A histidine sits in a loop at one edge of this binding site, which runs across helices and a strand of an RNase H type-1 domain-containing protein from Lactobacillaceae. The binder is a nanobody. Every structure and ranking here comes from computation, and none has been measured.

Target sequence: MYTLYTDAATQPQTGLSAGGILIIHDHQQTQVKTTLQATTNHQAEFETARIGFERLLAVVTDPAQATVLFYTDSQLVSDSLAKHYAKHYQSLVDALLQAQAPFQLVLTQWVPEKQNQGAHTLANQALHSAEGFK

Starting nanobody: QVQLVESGGGLVQPGGSLRLSCVASGFTSSDYEMNWFRQAPGKEREFVAGVYSRSGSTYYADSVKGRFTVSRDDAKNTVYLQMNSLKPEDTGVYYCKRVDYSTITILWGQGTQVTVSS

Computed backbone of the complex, before any changes:
């Protein structure tokens, strides 16, 4: 079983966004920080989740036999995955669902932000790194 | 009680077409996902195409986009994979998978062989 946490951070003044991704398997964690193309928080949450599954796929042996427990503090991402639908974000939902498809089973669980601190910290670190250069 | 049975595999020349069927029996949930996977000898089973029941959304691996189409006939509890413009690299055993989200149940079919060879 693999556990995946994702979170995004967006600078409101600039629209700069970054993502934090935490992968846990066999008591090991993989931490990923990434910049994003998204300029709003909702877009960034979807994009980070997609990248999270893409990064997970690159390291998983036999993904067709793997179960993923996915945690997000985005109600929009969680609801959209449960319904396979998002009125204004359907292309982002479809891309995320496609990134999940190689796995045997993906279970999505919404959590409050205080239960997603690992990914949150990574997202903020990534954002501050992107902002700290001239 | 609950079963998935694939059919429609066979030997075909490159550029040809096949239509696979996956018949589901014993299922009553309206919240499910149906996927096609394939496995070539000595390789891991890989995702090919799928459909979500609630949205009707279909999705495809990059290697088959534009050539393969997933469709459903809910009256027959059947999911189809239309495979066009077949290539030798499409050779393998094709499996259907059903995920029932109301019971968190996964079921695989036994597979059907597709061989693309000249």
């Amino acid at each position: 079983m693999y556990t995946l946490y994702t979170d995004a951070a967006t600078q409101p003044q600039t629209g700069l966004s970054a993502g934090g991704i935490l992968i846990i398997h066999d008591h090991q964690q993989t931490q990923v920080k990434t910049t994003l193309q998204a300029t709003t928080n909702h877009q960034a949450e979807f994009e980070t989740a997609r990248i999270g599954f893409e990064r997970l796929l690159a390291v998983v042996t036999d993904p067709a036999q793997a179960t993923v427990l996915f945690y997000t503090d985005s109600q929009l991402v969680s609801d959209s995955l449960a319904k396979h639908y998002a009125k204004h974000y359907q292309s982002l939902v479809d891309a995320l669902l496609q990134a999940q498809a190689p796995f045997q089973l993906v279970l999505t669980q919404w959590v409050p932000e205080k239960q997603n601190q690992g990914a949150h910290t990574l997202a903020n670190q990534a954002l501050h790194s992107a902002e700290g250069f001239k | 009680q609950v079963q998935l049975v694939e059919s429609g595999g066979g030997l075909v020349q490159p550029g040809g077409s096949l239509r696979l069927s996956c018949v589901a029996s014993g299922f009553t949930s309206s919240d499910y996902e149906m996927n096609w996977f394939r496995q070539a000898p000595g390789k891991e089973r890989e995702f090919v195409a799928g459909v979500y029941s609630r949205s009707g959304s279909t999705y495809y691996a990059d290697s088959v986009k534009g050539r393969f189409t997933v469709s459903r006939d809910d009256a027959k509890n059947t999911v189809y994979l239309q495979m066009n413009s077949l290539k030798p690299e499409d050779t393998g055993v094709y499996y259907c998978k059903r995920v029932d989200y109301s019971t968190i149940t996964i079921l695989w079919g036994q597979g059907t062989q597709v061989t693309v060879s000249s």

Residues are numbered sequentially along each chain, without an antibody numbering scheme. At the start, the binder's Tyr52 and Ser55 rest against that histidine, target His84, while framework residues Phe37 and Phe47 cover target Ala64, Ala101 and Pro102. Each mutant is compared with the template, the best design so far.

What does Arg54→Phe do in the binder's CDR2? The mutant ranks lower. Arginine only grazes target Ala82 and His84, yet with phenylalanine the complex has no reliable pose. This position may need a flexible, positively charged side chain that can donate hydrogen bonds.

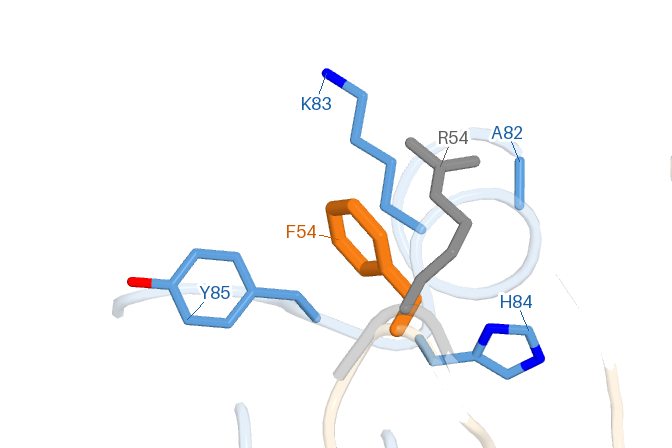
Arg54→Phe near target Ala82, Lys83, His84 and Tyr85, with the old side chain gray, the new one orange and target residues blue. Here and below, any dashes link polar atoms that lie close in one sampled model; a bond that most other predictions lack is treated as absent in the text.

How does Ser55→Tyr fare next door? The ranking is about level, and the template stays. Serine lies against target His84, whereas tyrosine leans on Lys83. Binder Tyr59 picks up His84, but binder Tyr52 loses target Leu97, so gains and losses may cancel.

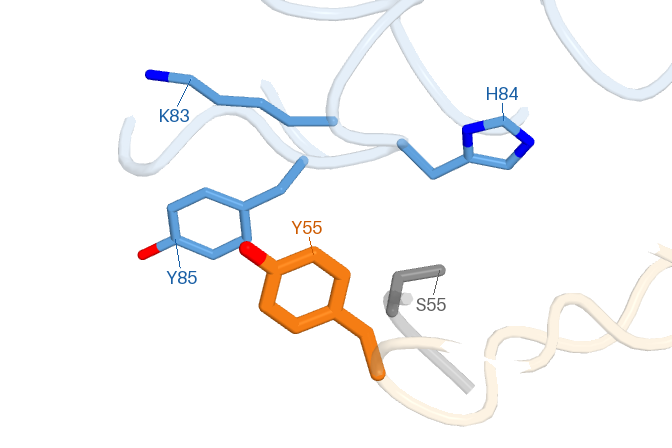
Ser55→Tyr beside target Lys83, His84 and Tyr85.

What follows from Ser29→Ala in CDR1? It ranks far lower. Serine has no lasting contact with the target, so the contacts do not explain why the mutant cannot be placed with confidence. The hydroxyl might help shape the binder's own loop.

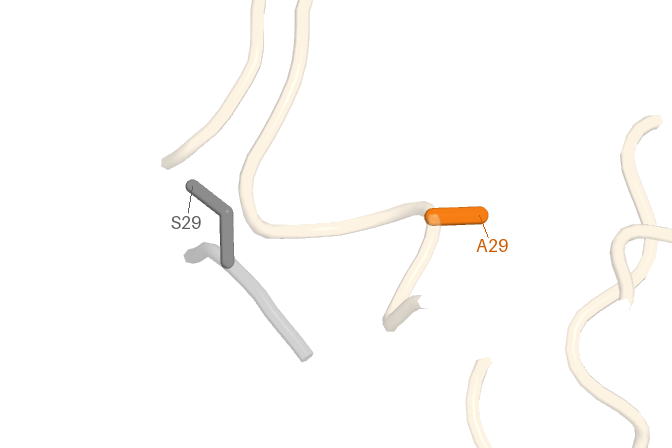
Ser29→Ala laid onto the template's pose, with no target residue close enough to draw.

What about Lys97→Ser, at the base of CDR3? This mutant falls far below the template. Lysine hydrogen-bonds to the backbone of target Phe103 and Gln104, and with serine no dependable pose emerges. Serine is probably too short to reach that backbone, and it lacks the charged amine that suits carbonyl oxygens.

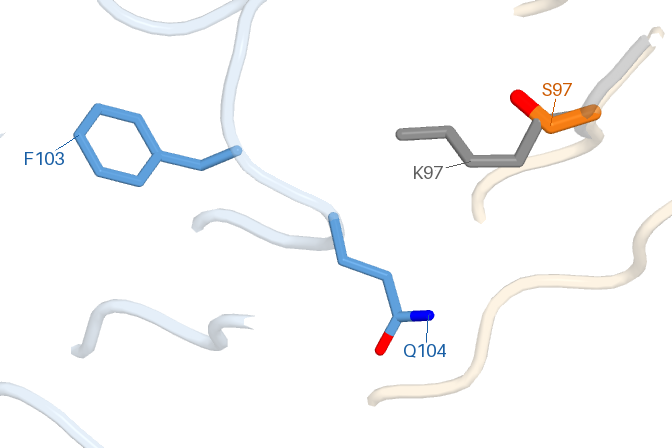
Lys97→Ser laid onto the template's pose, beside target Phe103 and Gln104.

Where does Asp31→Asn in CDR1 leave the design? It ranks higher and becomes the template. Neither residue holds a steady target contact, and binder Tyr52 loses its packing on target Leu97, so the contacts do not account for the gain. Removing a negative charge while keeping a polar side chain of similar size may help.

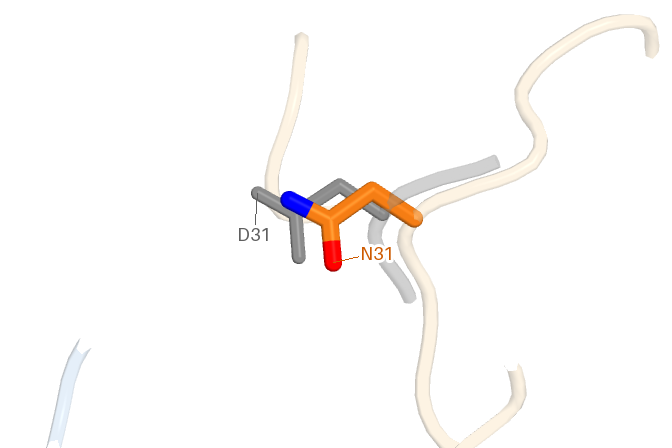
Asp31→Asn, with no target residue near enough to show.

How does the binder take Ser55→Leu? The ranking is lower. Serine just brushes target His84 in this template, while leucine settles against Tyr85. Binder Tyr59 also gains contact with target Asp94, and binder Trp108 a hydrogen bond to target Gln104. Since tyrosine brought no gain at position 55 either, extra bulk seems to shift contacts without improving the fit.

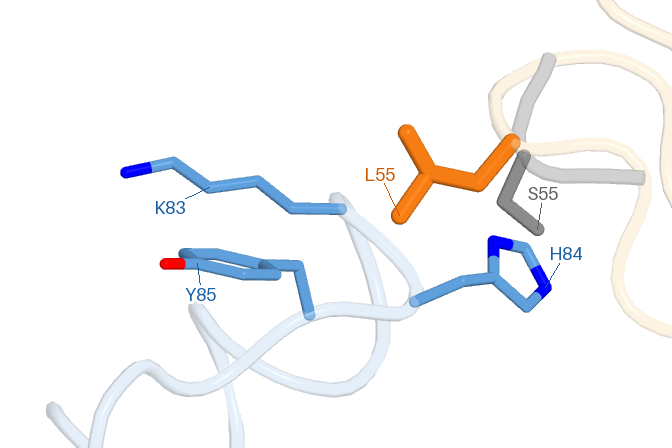
Ser55→Leu beside target Lys83, His84 and Tyr85.

What happens with Tyr59→Val in CDR2? The mutant ranks higher, and the edit is carried forward. Valine packs against target Leu97 and Gln98, just as tyrosine does in the template. Elsewhere, binder Tyr52 regains Leu97, and binder Arg54 now hydrogen-bonds to the backbone of target Ala82 and lies along Lys83. A compact hydrophobic side chain may cover this helix well enough while letting the rest of CDR2 settle closer.

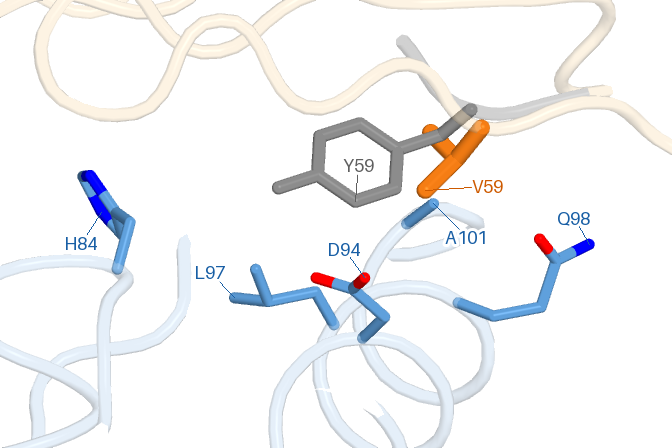
Tyr59→Val among target His84, Asp94, Leu97, Gln98 and Ala101.

What is the effect of Lys97→Gly? It ranks far lower. Glycine has no side chain to replace lysine's hydrogen bonds to the backbone of target Phe103 and Gln104, and the pose becomes uncertain. Together with serine, this suggests that lysine's reach and amine anchor the binder.

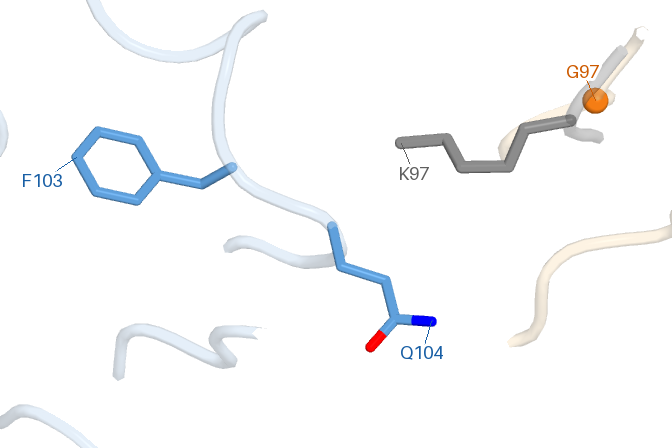
Lys97→Gly beside target Phe103 and Gln104.

How does the charge reversal Arg54→Glu turn out? The design drops to a far lower rank. Arginine bonds to the backbone of target Ala82 and packs on Lys83, whereas glutamate keeps no steady contact and the binder adopts a different pose. Like phenylalanine, glutamate lacks a positive charge and cannot donate a side-chain hydrogen bond, which may explain both results.

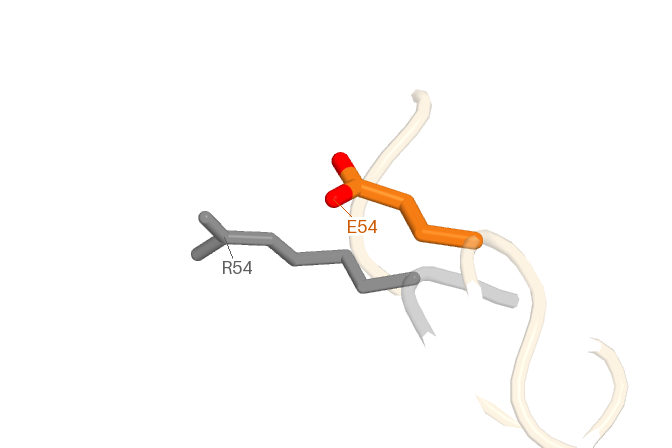
Arg54→Glu, with the old binder laid onto the new pose and no target residue close enough to draw.

What comes of Ile104→Met in CDR3? The two rank about equally, so isoleucine stays. It rests on target Leu107, while methionine only skims Leu105 and Leu107. This hydrophobic stretch of strand appears to tolerate either nonpolar shape.

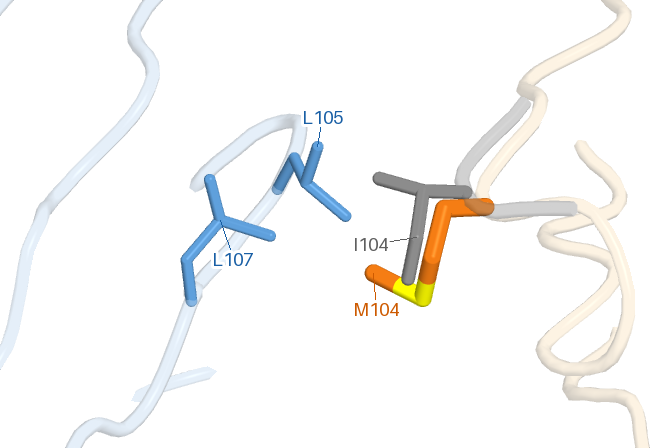
Ile104→Met beside target Leu105 and Leu107.

And Val99→Leu, in the same loop? It ranks far lower. Valine makes only glancing contact with target Gln104 and Leu105, but leucine leaves the complex without a trustworthy pose. So light a contact explains little, though the longer side chain may crowd the interface or disturb CDR3.

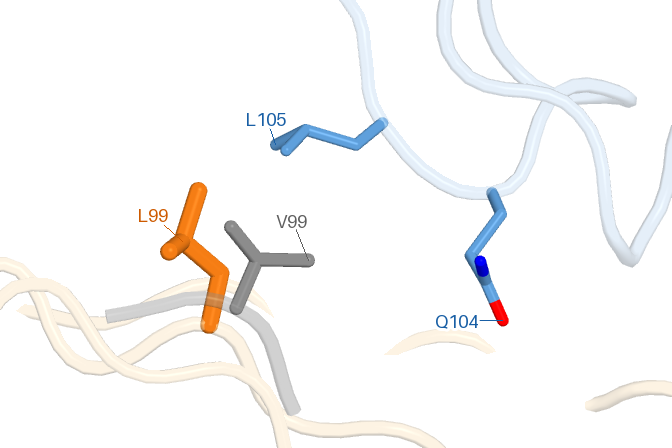
Val99→Leu laid onto the template's pose, near target Gln104 and Leu105.

Where does Tyr101→Ala in CDR3 land? It ranks lower than the template. Tyrosine packs against target His84, while alanine makes no steady contact. Binder Ile104 gains packing on target Leu105, apparently too little to make up for the lost ring.

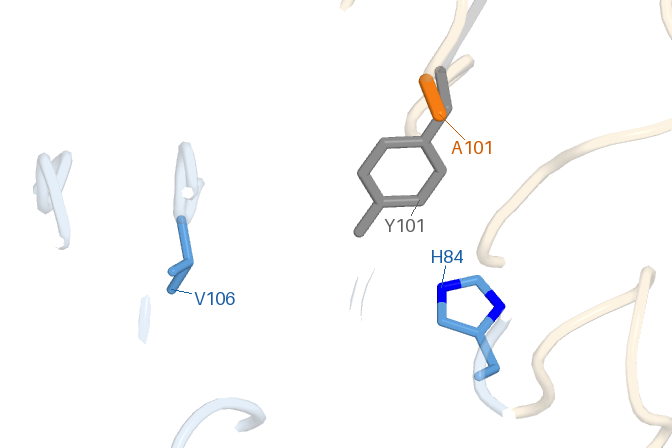
Tyr101→Ala near target His84 and Val106.

What does Tyr101→Leu do? This mutant ranks far lower. Tyrosine's contact with target His84 gives way to a complex with no settled pose. Both replacements suggest that the flat ring, perhaps with its hydroxyl, suits the histidine better than an aliphatic group. The contacts do not show why leucine costs more than alanine.

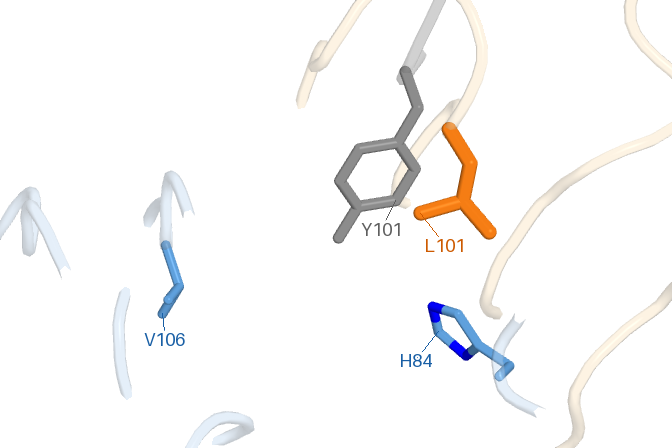
Tyr101→Leu near target His84 and Val106.

How does Ile106→Val in CDR3 compare? It ranks higher and takes over as the template. Both side chains pack on target Gln104 and Leu105, so no new contact explains the result. Valine keeps the branched, hydrophobic shape with one carbon fewer, and may fit the strand more comfortably.

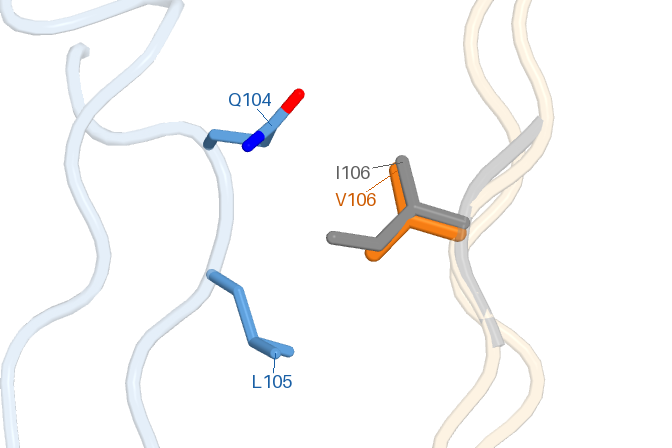
Ile106→Val beside target Gln104 and Leu105.

What does Asn31→Gly bring? The ranking is lower, and asparagine stays. It lightly touches target Ala82 and His84 in this template, while glycine has no steady contact. Binder Tyr52 gains a hydrogen bond to the backbone of target Leu97, and binder Tyr101 one to His84, yet these do not lift the design. Glycine may loosen CDR1, and with the aspartate result this points to a neutral, polar side chain.

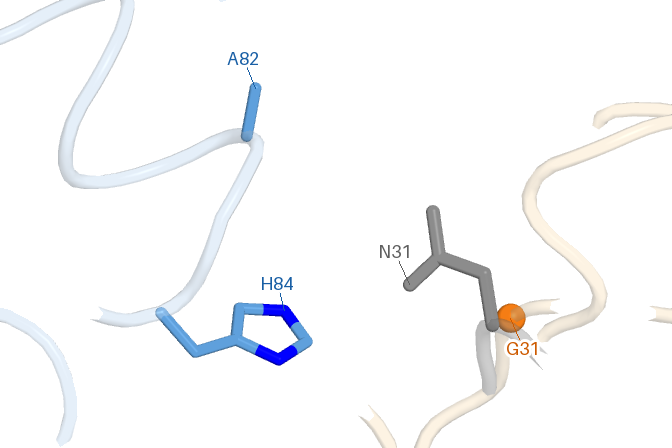
Asn31→Gly near target Ala82 and His84.

The best design overall carries Asp31→Asn, Tyr59→Val and Ile106→Val. It ranks far higher than the start, and its interface is predicted with confidence.

Final nanobody: QVQLVESGGGLVQPGGSLRLSCVASGFTSSNYEMNWFRQAPGKEREFVAGVYSRSGSTVYADSVKGRFTVSRDDAKNTVYLQMNSLKPEDTGVYYCKRVDYSTITVLWGQGTQVTVSS

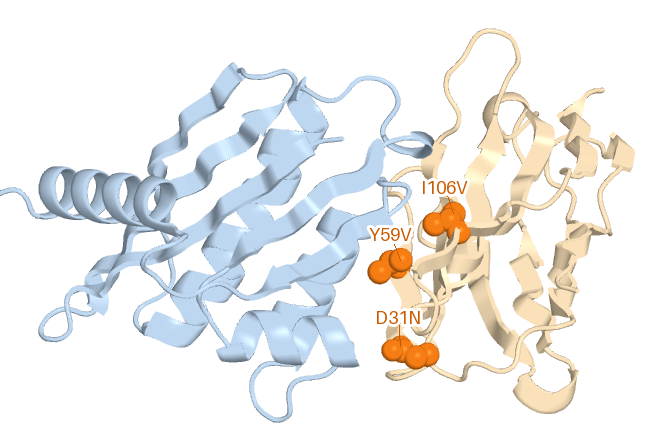
The final complex, with the target pale blue, the binder pale orange and the side chains that differ from the start as orange spheres.

For this target, the predictions favor a binder with Lys97 reaching the backbone of target Phe103 and Gln104, Arg54 reaching the backbone of target Ala82, and an aromatic Tyr101 against target His84. They favor compact valines at binder position 59, over target Leu97 and Gln98, and at 99 and 106, by target Gln104 and Leu105. Binder position 104 accepts isoleucine or methionine, position 31 does best with asparagine, and the serines at 29 and 55 are worth keeping. The binder's Phe37, Phe47 and Tyr52 supply further packing, though no mutant tests them.

The predictions argue against shortening Lys97, putting phenylalanine or glutamate at 54, making 101 aliphatic, or using alanine at 29, glycine at 31, or leucine at 55 or 99. Added bulk and added contacts do not by themselves raise the predicted binding.